Biochemist: The target is an anti-sigma-factor antagonist from Actinomycetes, possibly one domain of the full protein. Proteins of this family help control bacterial transcription by binding anti-sigma factors. The binder is a nanobody, and both chains are numbered sequentially from the first residue shown.

Target sequence: MNSTPSPREPRPRALPDCALLTLPPEIDLGNADDLLAMVVRTLAVEAEYPQVVVLDLTATDFMDSQGVRFVSTLRTRLPATTELRLATAPHGLVARVLRLSGLRRDVPVYDDLLEAVAGRSYVVG

Starting nanobody: QVQLVESGGGSVQAGGSLRLSCAASGQTFNIYFRGWFRQAPGKEREGVAALFPTVGSTYYADSVKGRFTVSLDNAKNTVYLQMNSLKPEDTALYYCAAIRKNPNGVIYFNRDIYWGQGTQVTVSA

Structure prediction before any mutation:
């Protein structure tokens, strides 16, 4: 019944099914709720959720408990078929906050944005 | 909105070198990702090299690491792929790609990408 795609149908899958969100320099009480609402609204516009959502925190210099709550709340809002991943600068306050909060037990954290986007094999496929 | 034009492809003997260029024009501010991909006949398009201009990170597929170098000339809005020690298995149609960061801060990697038309590289034994 189900046939193999023909050679005439080019279907390159060179890029991951990933939505990437670049977060602001600071995430705290002043913006965390608005940021969450924006992210949820933006993702809901699409017909299908992506397989992966990456939060790009590599340019984020500050994050407190409201930032941690933003991440955990977003994770619960995403469907089970969507993985949430974080990318941070390798050393800094945000990486420390994520480590001390225990959030890393539930949400993968990378110190390489490309690895976060691609997982095992981003540009190799 | 973004137009990409590759040049520099051609035929070369194994062990030779080529330098590909990809000039970007149009709405080229906020380019978040620049990459090179290739597709051999009957194969899926695969990533070769990439860079994230803002953070300066680069990535290379294992098969080209040490032989290929990606670089960016911001003044010319042009990304290069220097290909040394070429092998017959490098024969492919090479594409450059770019992703613009949109105003809402969310990008879909497989949806927001711009492709060039491709430039042929042929490496004979």

What does the site look like?

Structural biologist: It is mostly greasy, with a few acidic spots. The target offers a strand from C18 to T22, helix residues T42, L113, L114 and V117, and a loop from A14 to D17. Its acids D17, E46 and D56 lie among them. On the nanobody, CDR3 runs along the strand, with I107 and F109 pairing backbone to backbone with L20 and C18. F52 and Y59 of CDR2 cover the leucines at 113 and 114, while framework residues F37, R45 and W115 reach the loop. Everything here, poses and rankings alike, comes from computed structures; nothing has been measured in a laboratory.

Biochemist: The first candidate has V to E at position 106 and N to R at position 110, both in CDR3. V106 sits against the target's L21 and T42, and N110 lies against D17. How does it fare?

Structural biologist: It is predicted to destabilize the complex by a wide margin, so the starting design remains the baseline. The model gives no trustworthy pose, so the new contacts are unknown. E106 would put a charge beside greasy L21, which is a plausible problem, but the pair can't be separated.

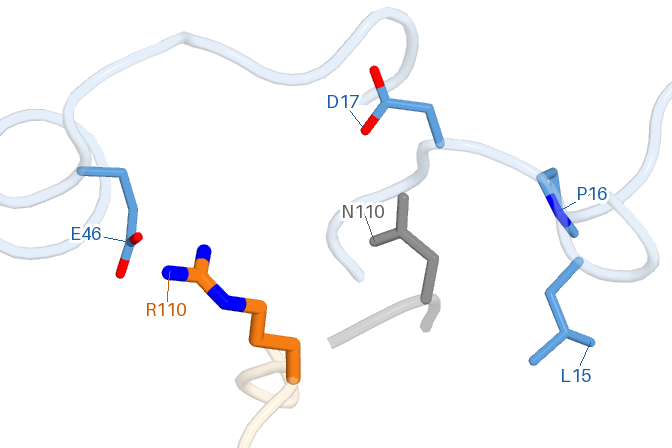
N to R at position 110, laid onto the earlier design's pose, near the target's L15, P16, D17 and E46; old side chain gray, new one orange, target residues blue. Throughout, dashed lines are the polar contacts of just the one model drawn; the text counts only contacts that most of the models share.

Biochemist: Next come F to W at position 33 in CDR1 and R to K at position 111 in CDR3. F33 has no steady contact with the target, whereas R111 forms a salt bridge with E46.

Structural biologist: This is a poorer predicted binder, and the baseline stays. Again the pose is too uncertain to read. Lysine keeps the positive charge and tryptophan is bulkier than phenylalanine, but this candidate alone can't say which substitution matters.

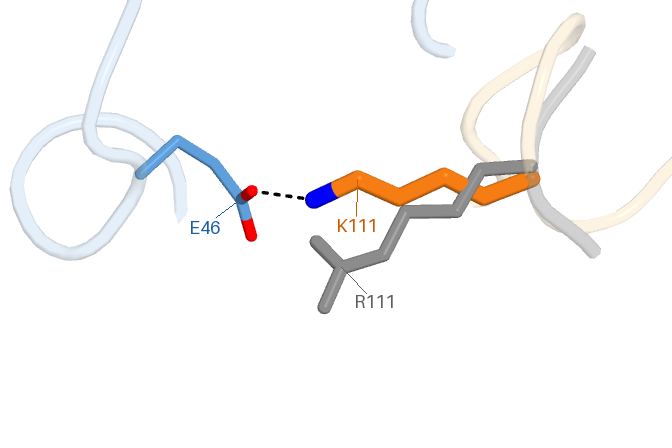
R to K at position 111, beside the target's E46.

Biochemist: Then take R to K at position 111 by itself, with the same salt bridge to E46 at stake.

Structural biologist: Predicted binding is essentially unchanged, and the baseline is kept. K111 still forms the salt bridge with E46, though the pose shifts. The likely reason is simple: the positive charge survives. That turns suspicion for the previous candidate toward W33, without proving it.

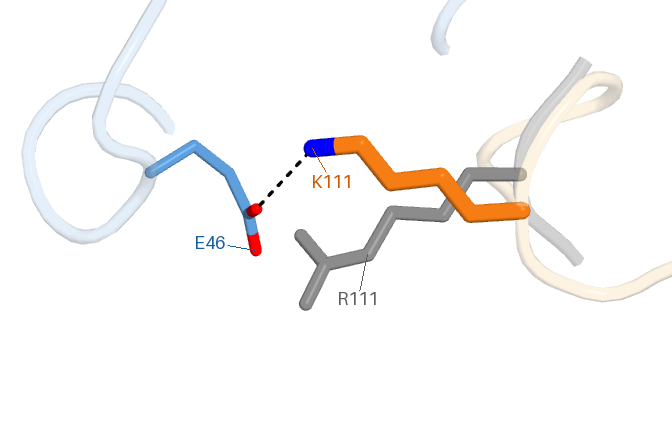
R to K at position 111 as a single substitution, beside the target's E46.

Biochemist: What about F to W at position 52 in CDR2, together with I to L at position 107 in CDR3? F52 lies on L113 and L114, and I107 pairs with the L20 backbone.

Structural biologist: The modelled interaction gets much weaker, so the baseline does not move. No reliable pose comes out. All the side chains involved are greasy, so polarity isn't the issue; a poorer fit in size or shape is possible, at either position.

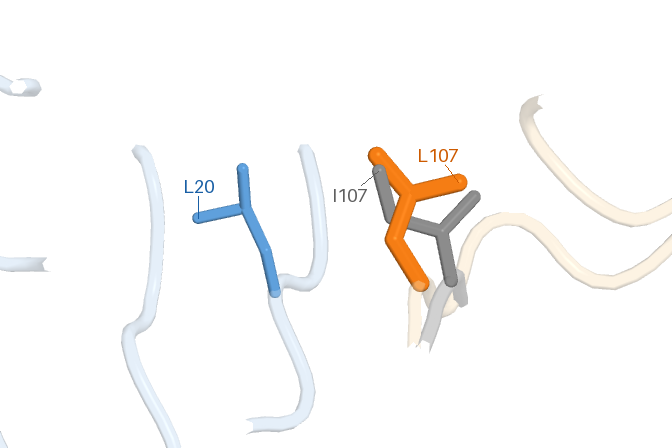
I to L at position 107, near the target's L20.

Biochemist: Y to I at position 59, in CDR2, is a single substitution. The tyrosine rests on L114.

Structural biologist: No real change is predicted, and the baseline is retained. I59 keeps L114 and adds Y122 as the pose shifts. Isoleucine is greasy too, which probably explains why this leucine-rich patch tolerates the swap.

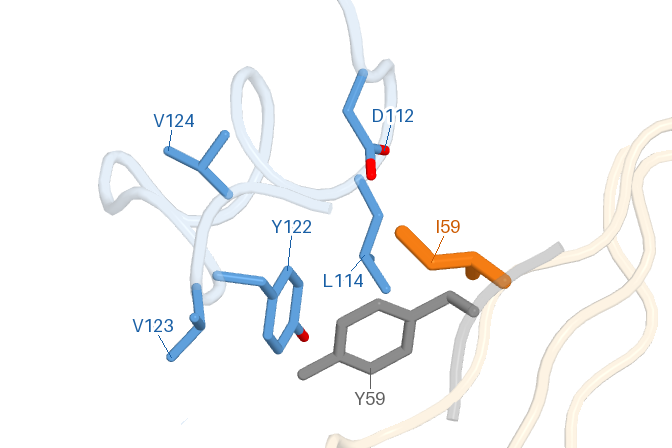
Y to I at position 59, with the target's D112, L114, Y122, V123 and V124.

Biochemist: Now two neighbors in CDR3 change: N to T at position 110 and R to Y at position 111. The first touches D17, and the second holds the salt bridge with E46.

Structural biologist: A large predicted loss, and the baseline stands. The pose can't be trusted. Tyrosine lacks the positive charge that both arginine and lysine bring to E46, so losing the salt bridge is a reasonable suspect, but T110 may contribute.

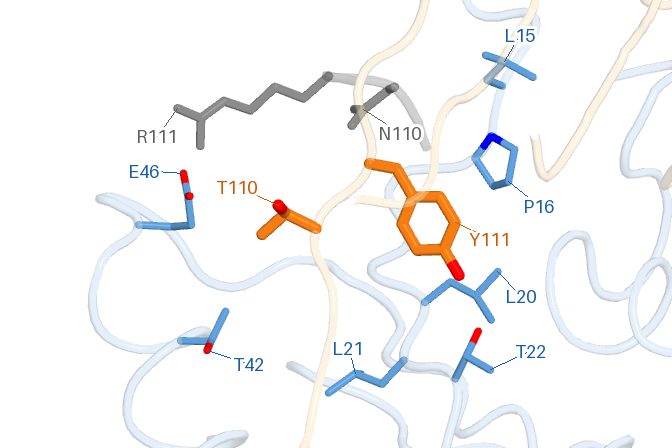
N to T at position 110 and R to Y at position 111, laid onto the earlier design's pose, among the target's L15, P16, L20, L21, T22, T42 and E46.

Biochemist: Consider V to H at position 55 in CDR2 with N to Y at position 110. V55 makes no steady contact, and N110 again lies against D17.

Structural biologist: The pair is predicted to impair binding, so it is not carried forward. With no dependable pose, the contacts offer no explanation. Y110 is much larger than asparagine and could crowd the loop, but H55 could equally be at fault.

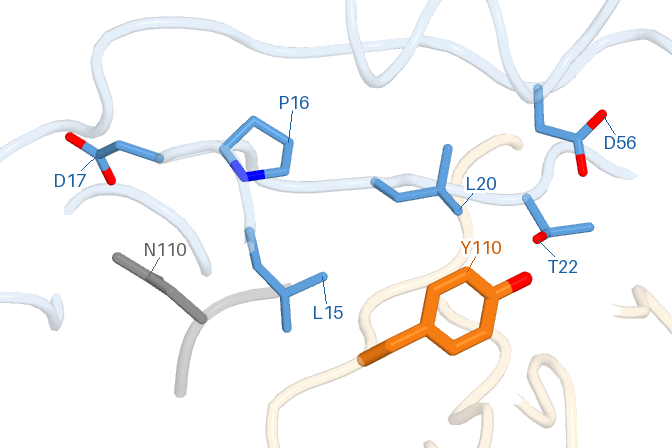
N to Y at position 110, laid onto the earlier design's pose, near the target's L15, P16, D17, L20, T22 and D56.

Biochemist: Position 55 again, this time V to L, joined by I to V at position 113 in CDR3. V55 still starts without a steady contact; I113 sits on L15.

Structural biologist: This candidate is predicted to stabilize the complex, and it becomes the new baseline. L55 just reaches L113, and V113 stays on L15. Elsewhere, the nanobody's E44 gains R13 while R45 loses P12. The longer leucine may add a little greasy contact, but the two substitutions share the credit.

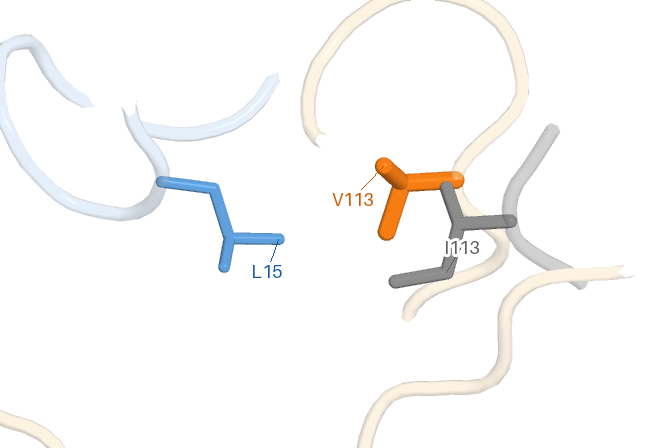
I to V at position 113, against the target's L15.

Biochemist: From that new baseline, I to Y at position 107. The isoleucine pairs with the L20 backbone and also rests on the L20 side chain.

Structural biologist: A better predicted binder, and the baseline now carries Y107. The backbone pairing survives, while the side chain moves from L20 to T22. Y32 also meets T22, and R45 meets L15 and P16; F37 loses L15, E44 loses R13 and V106 loses A19. Tyrosine's polar hydroxyl may suit the move toward T22, though the whole pose shifts as well.

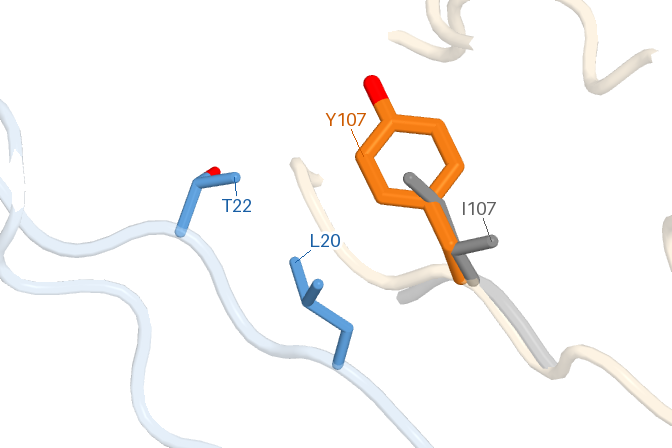
I to Y at position 107, near the target's L20 and T22.

Biochemist: Next, Y to D at position 32 in CDR1 and N to R at position 110. Y32 touches L20 and T22 and hydrogen-bonds to D56. N110 touches and hydrogen-bonds to D17, and its backbone pairs with P16.

Structural biologist: The modelled interaction gets weaker, so the baseline is unchanged. D32 has no steady target contact. R110 hydrogen-bonds to the L15 backbone and lies against P16 and D17, but the backbone pairing with P16 is gone. An acid at 32 is a poor match for the acid D56, which may explain part of the loss; R110's share is unknown.

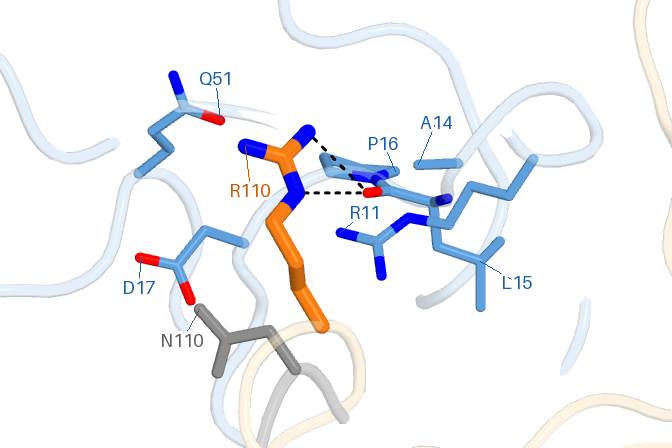
N to R at position 110, with the target's R11, A14, L15, P16, D17 and Q51.

Biochemist: F to M at position 52 comes with G to A at position 105, in CDR3. F52 lies on L113, and G105 makes backbone hydrogen bonds to T22.

Structural biologist: Predicted binding drops sharply, and the baseline holds. The pose is unreliable. Methionine gives up the aromatic ring and alanine adds a side chain where there was none; either could hurt.

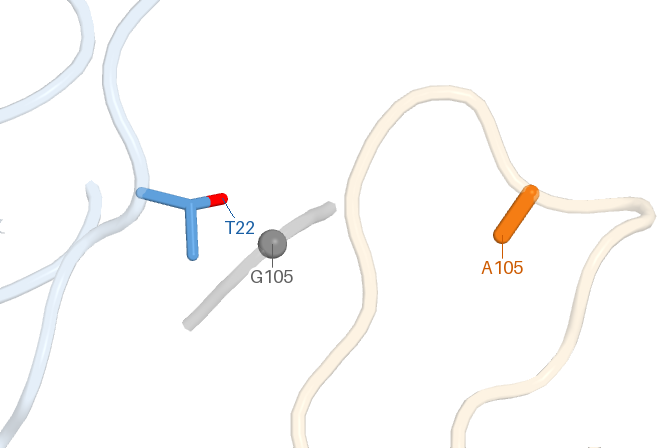
G to A at position 105, laid onto the earlier design's pose, near the target's T22.

Biochemist: Position 105 returns as G to P, with Y to N at position 59. Y59 currently touches D112, L113 and L114, and G105 still holds T22 through its backbone.

Structural biologist: Far poorer, by prediction, so neither substitution is kept. P105 retains its backbone pairing with T22 and touches M38, but N59 keeps only L114. Y32 loses its hydrogen bond to D56, and the nanobody's D62 now sits near D112, a like charge. Polar asparagine suits the leucines less well than tyrosine, yet the stiff proline may matter too.

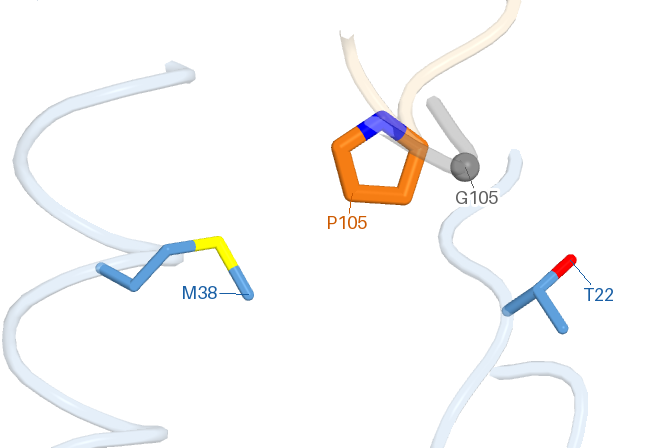
G to P at position 105, near the target's T22 and M38.

Biochemist: Y to F at position 107 removes just the hydroxyl. The tyrosine pairs with the L20 backbone and touches T22.

Structural biologist: Even so, this is predicted to destabilize the complex severely, and the baseline keeps Y107. F107 holds the backbone pairing but turns onto L20. Y32 loses T22, and R45 loses L15 and P16. A large ring with no polar group may simply fit poorly beside T22.

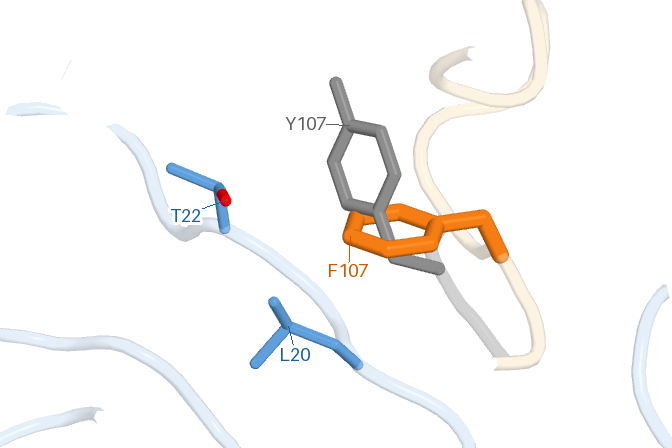
Y to F at position 107, near the target's L20 and T22.

Biochemist: A to Q at position 50 in CDR2, plus F to V at position 109 in CDR3. A50 touches L114. F109 covers P16, L20 and V117 and pairs with the C18 backbone.

Structural biologist: A steep predicted loss, leaving the baseline as it is. No credible pose emerges. Valine is much smaller than phenylalanine and would cover less greasy surface, but polar Q50 near L114 is also a candidate cause.

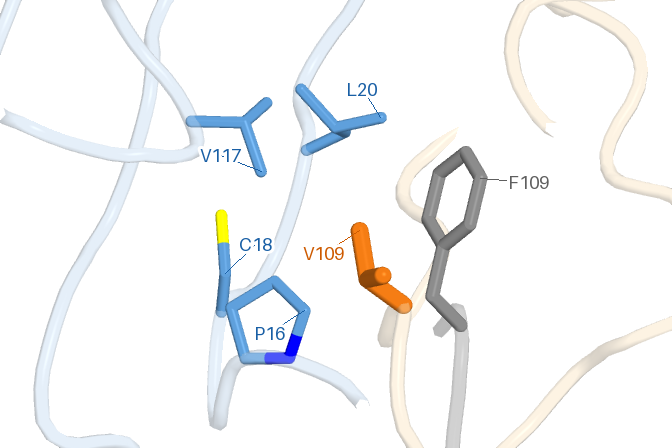
F to V at position 109, with the target's P16, C18, L20 and V117.

Biochemist: And I to V at position 99 with Y to V at position 107, both in CDR3? I99 has no steady contact, while Y107 has its L20 backbone pairing and T22.

Structural biologist: The pair is predicted to improve binding and becomes the baseline. V99 grazes L15, and V107 keeps the backbone pairing without T22. F37 regains L15, V106 regains A19, and R45 trades L15 for P12. Y32 gives up T22 and its bond to D56, so those contacts aren't essential. Small, greasy valine may avoid the burden of a large ring at 107, but V99 could share the credit.

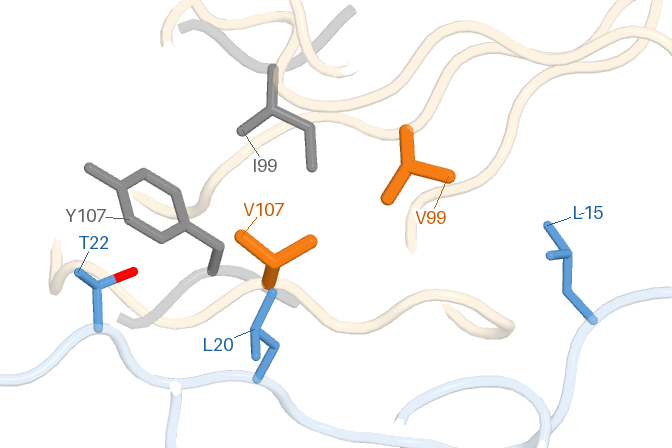
I to V at position 99 and Y to V at position 107, near the target's L15, L20 and T22.

Biochemist: So which design ends up on top?

Structural biologist: This one, with L55, V99, V107 and V113. It is a far better predicted binder than the starting design, and its modelled interface is confident.

Final nanobody: QVQLVESGGGSVQAGGSLRLSCAASGQTFNIYFRGWFRQAPGKEREGVAALFPTLGSTYYADSVKGRFTVSLDNAKNTVYLQMNSLKPEDTALYYCAAVRKNPNGVVYFNRDVYWGQGTQVTVSA

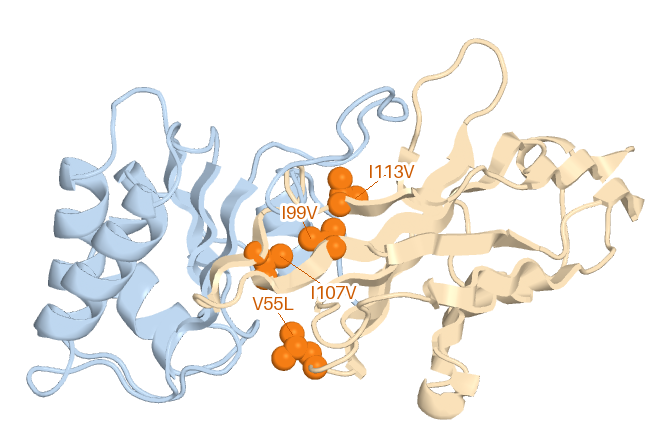
The whole final complex, target pale blue and binder pale orange, with the side chains that differ from the start as orange spheres.

Biochemist: What, then, does this target want from a binder?

Structural biologist: The predictions favor a CDR3 that pairs with the target's strand, using V107 against L20 and F109 against C18. At 107, small and greasy looks best; tyrosine also does well, but phenylalanine does badly in tyrosine's place. F109 covers L15, L20 and V117, and its one replacement, valine, fails in company with Q50.

Position 111 needs a positive charge for E46, and arginine and lysine serve equally. N110 is best left alone: arginine, threonine and tyrosine all accompany losses, though never as single substitutions. Valine at 106 suits A19, L21 and T42, and valine at 113 suits L15.

In CDR2, the predictions favor greasy or aromatic side chains facing L114: F52, and tyrosine or isoleucine at 59. L55 belongs to a winning pair, so its own value is uncertain.

As for what to avoid, the warnings are charge at 106, an acid at 32 near D56, a polar residue at 59, and any side chain at 105. Each of those comes from paired substitutions, so they are cautions rather than rules.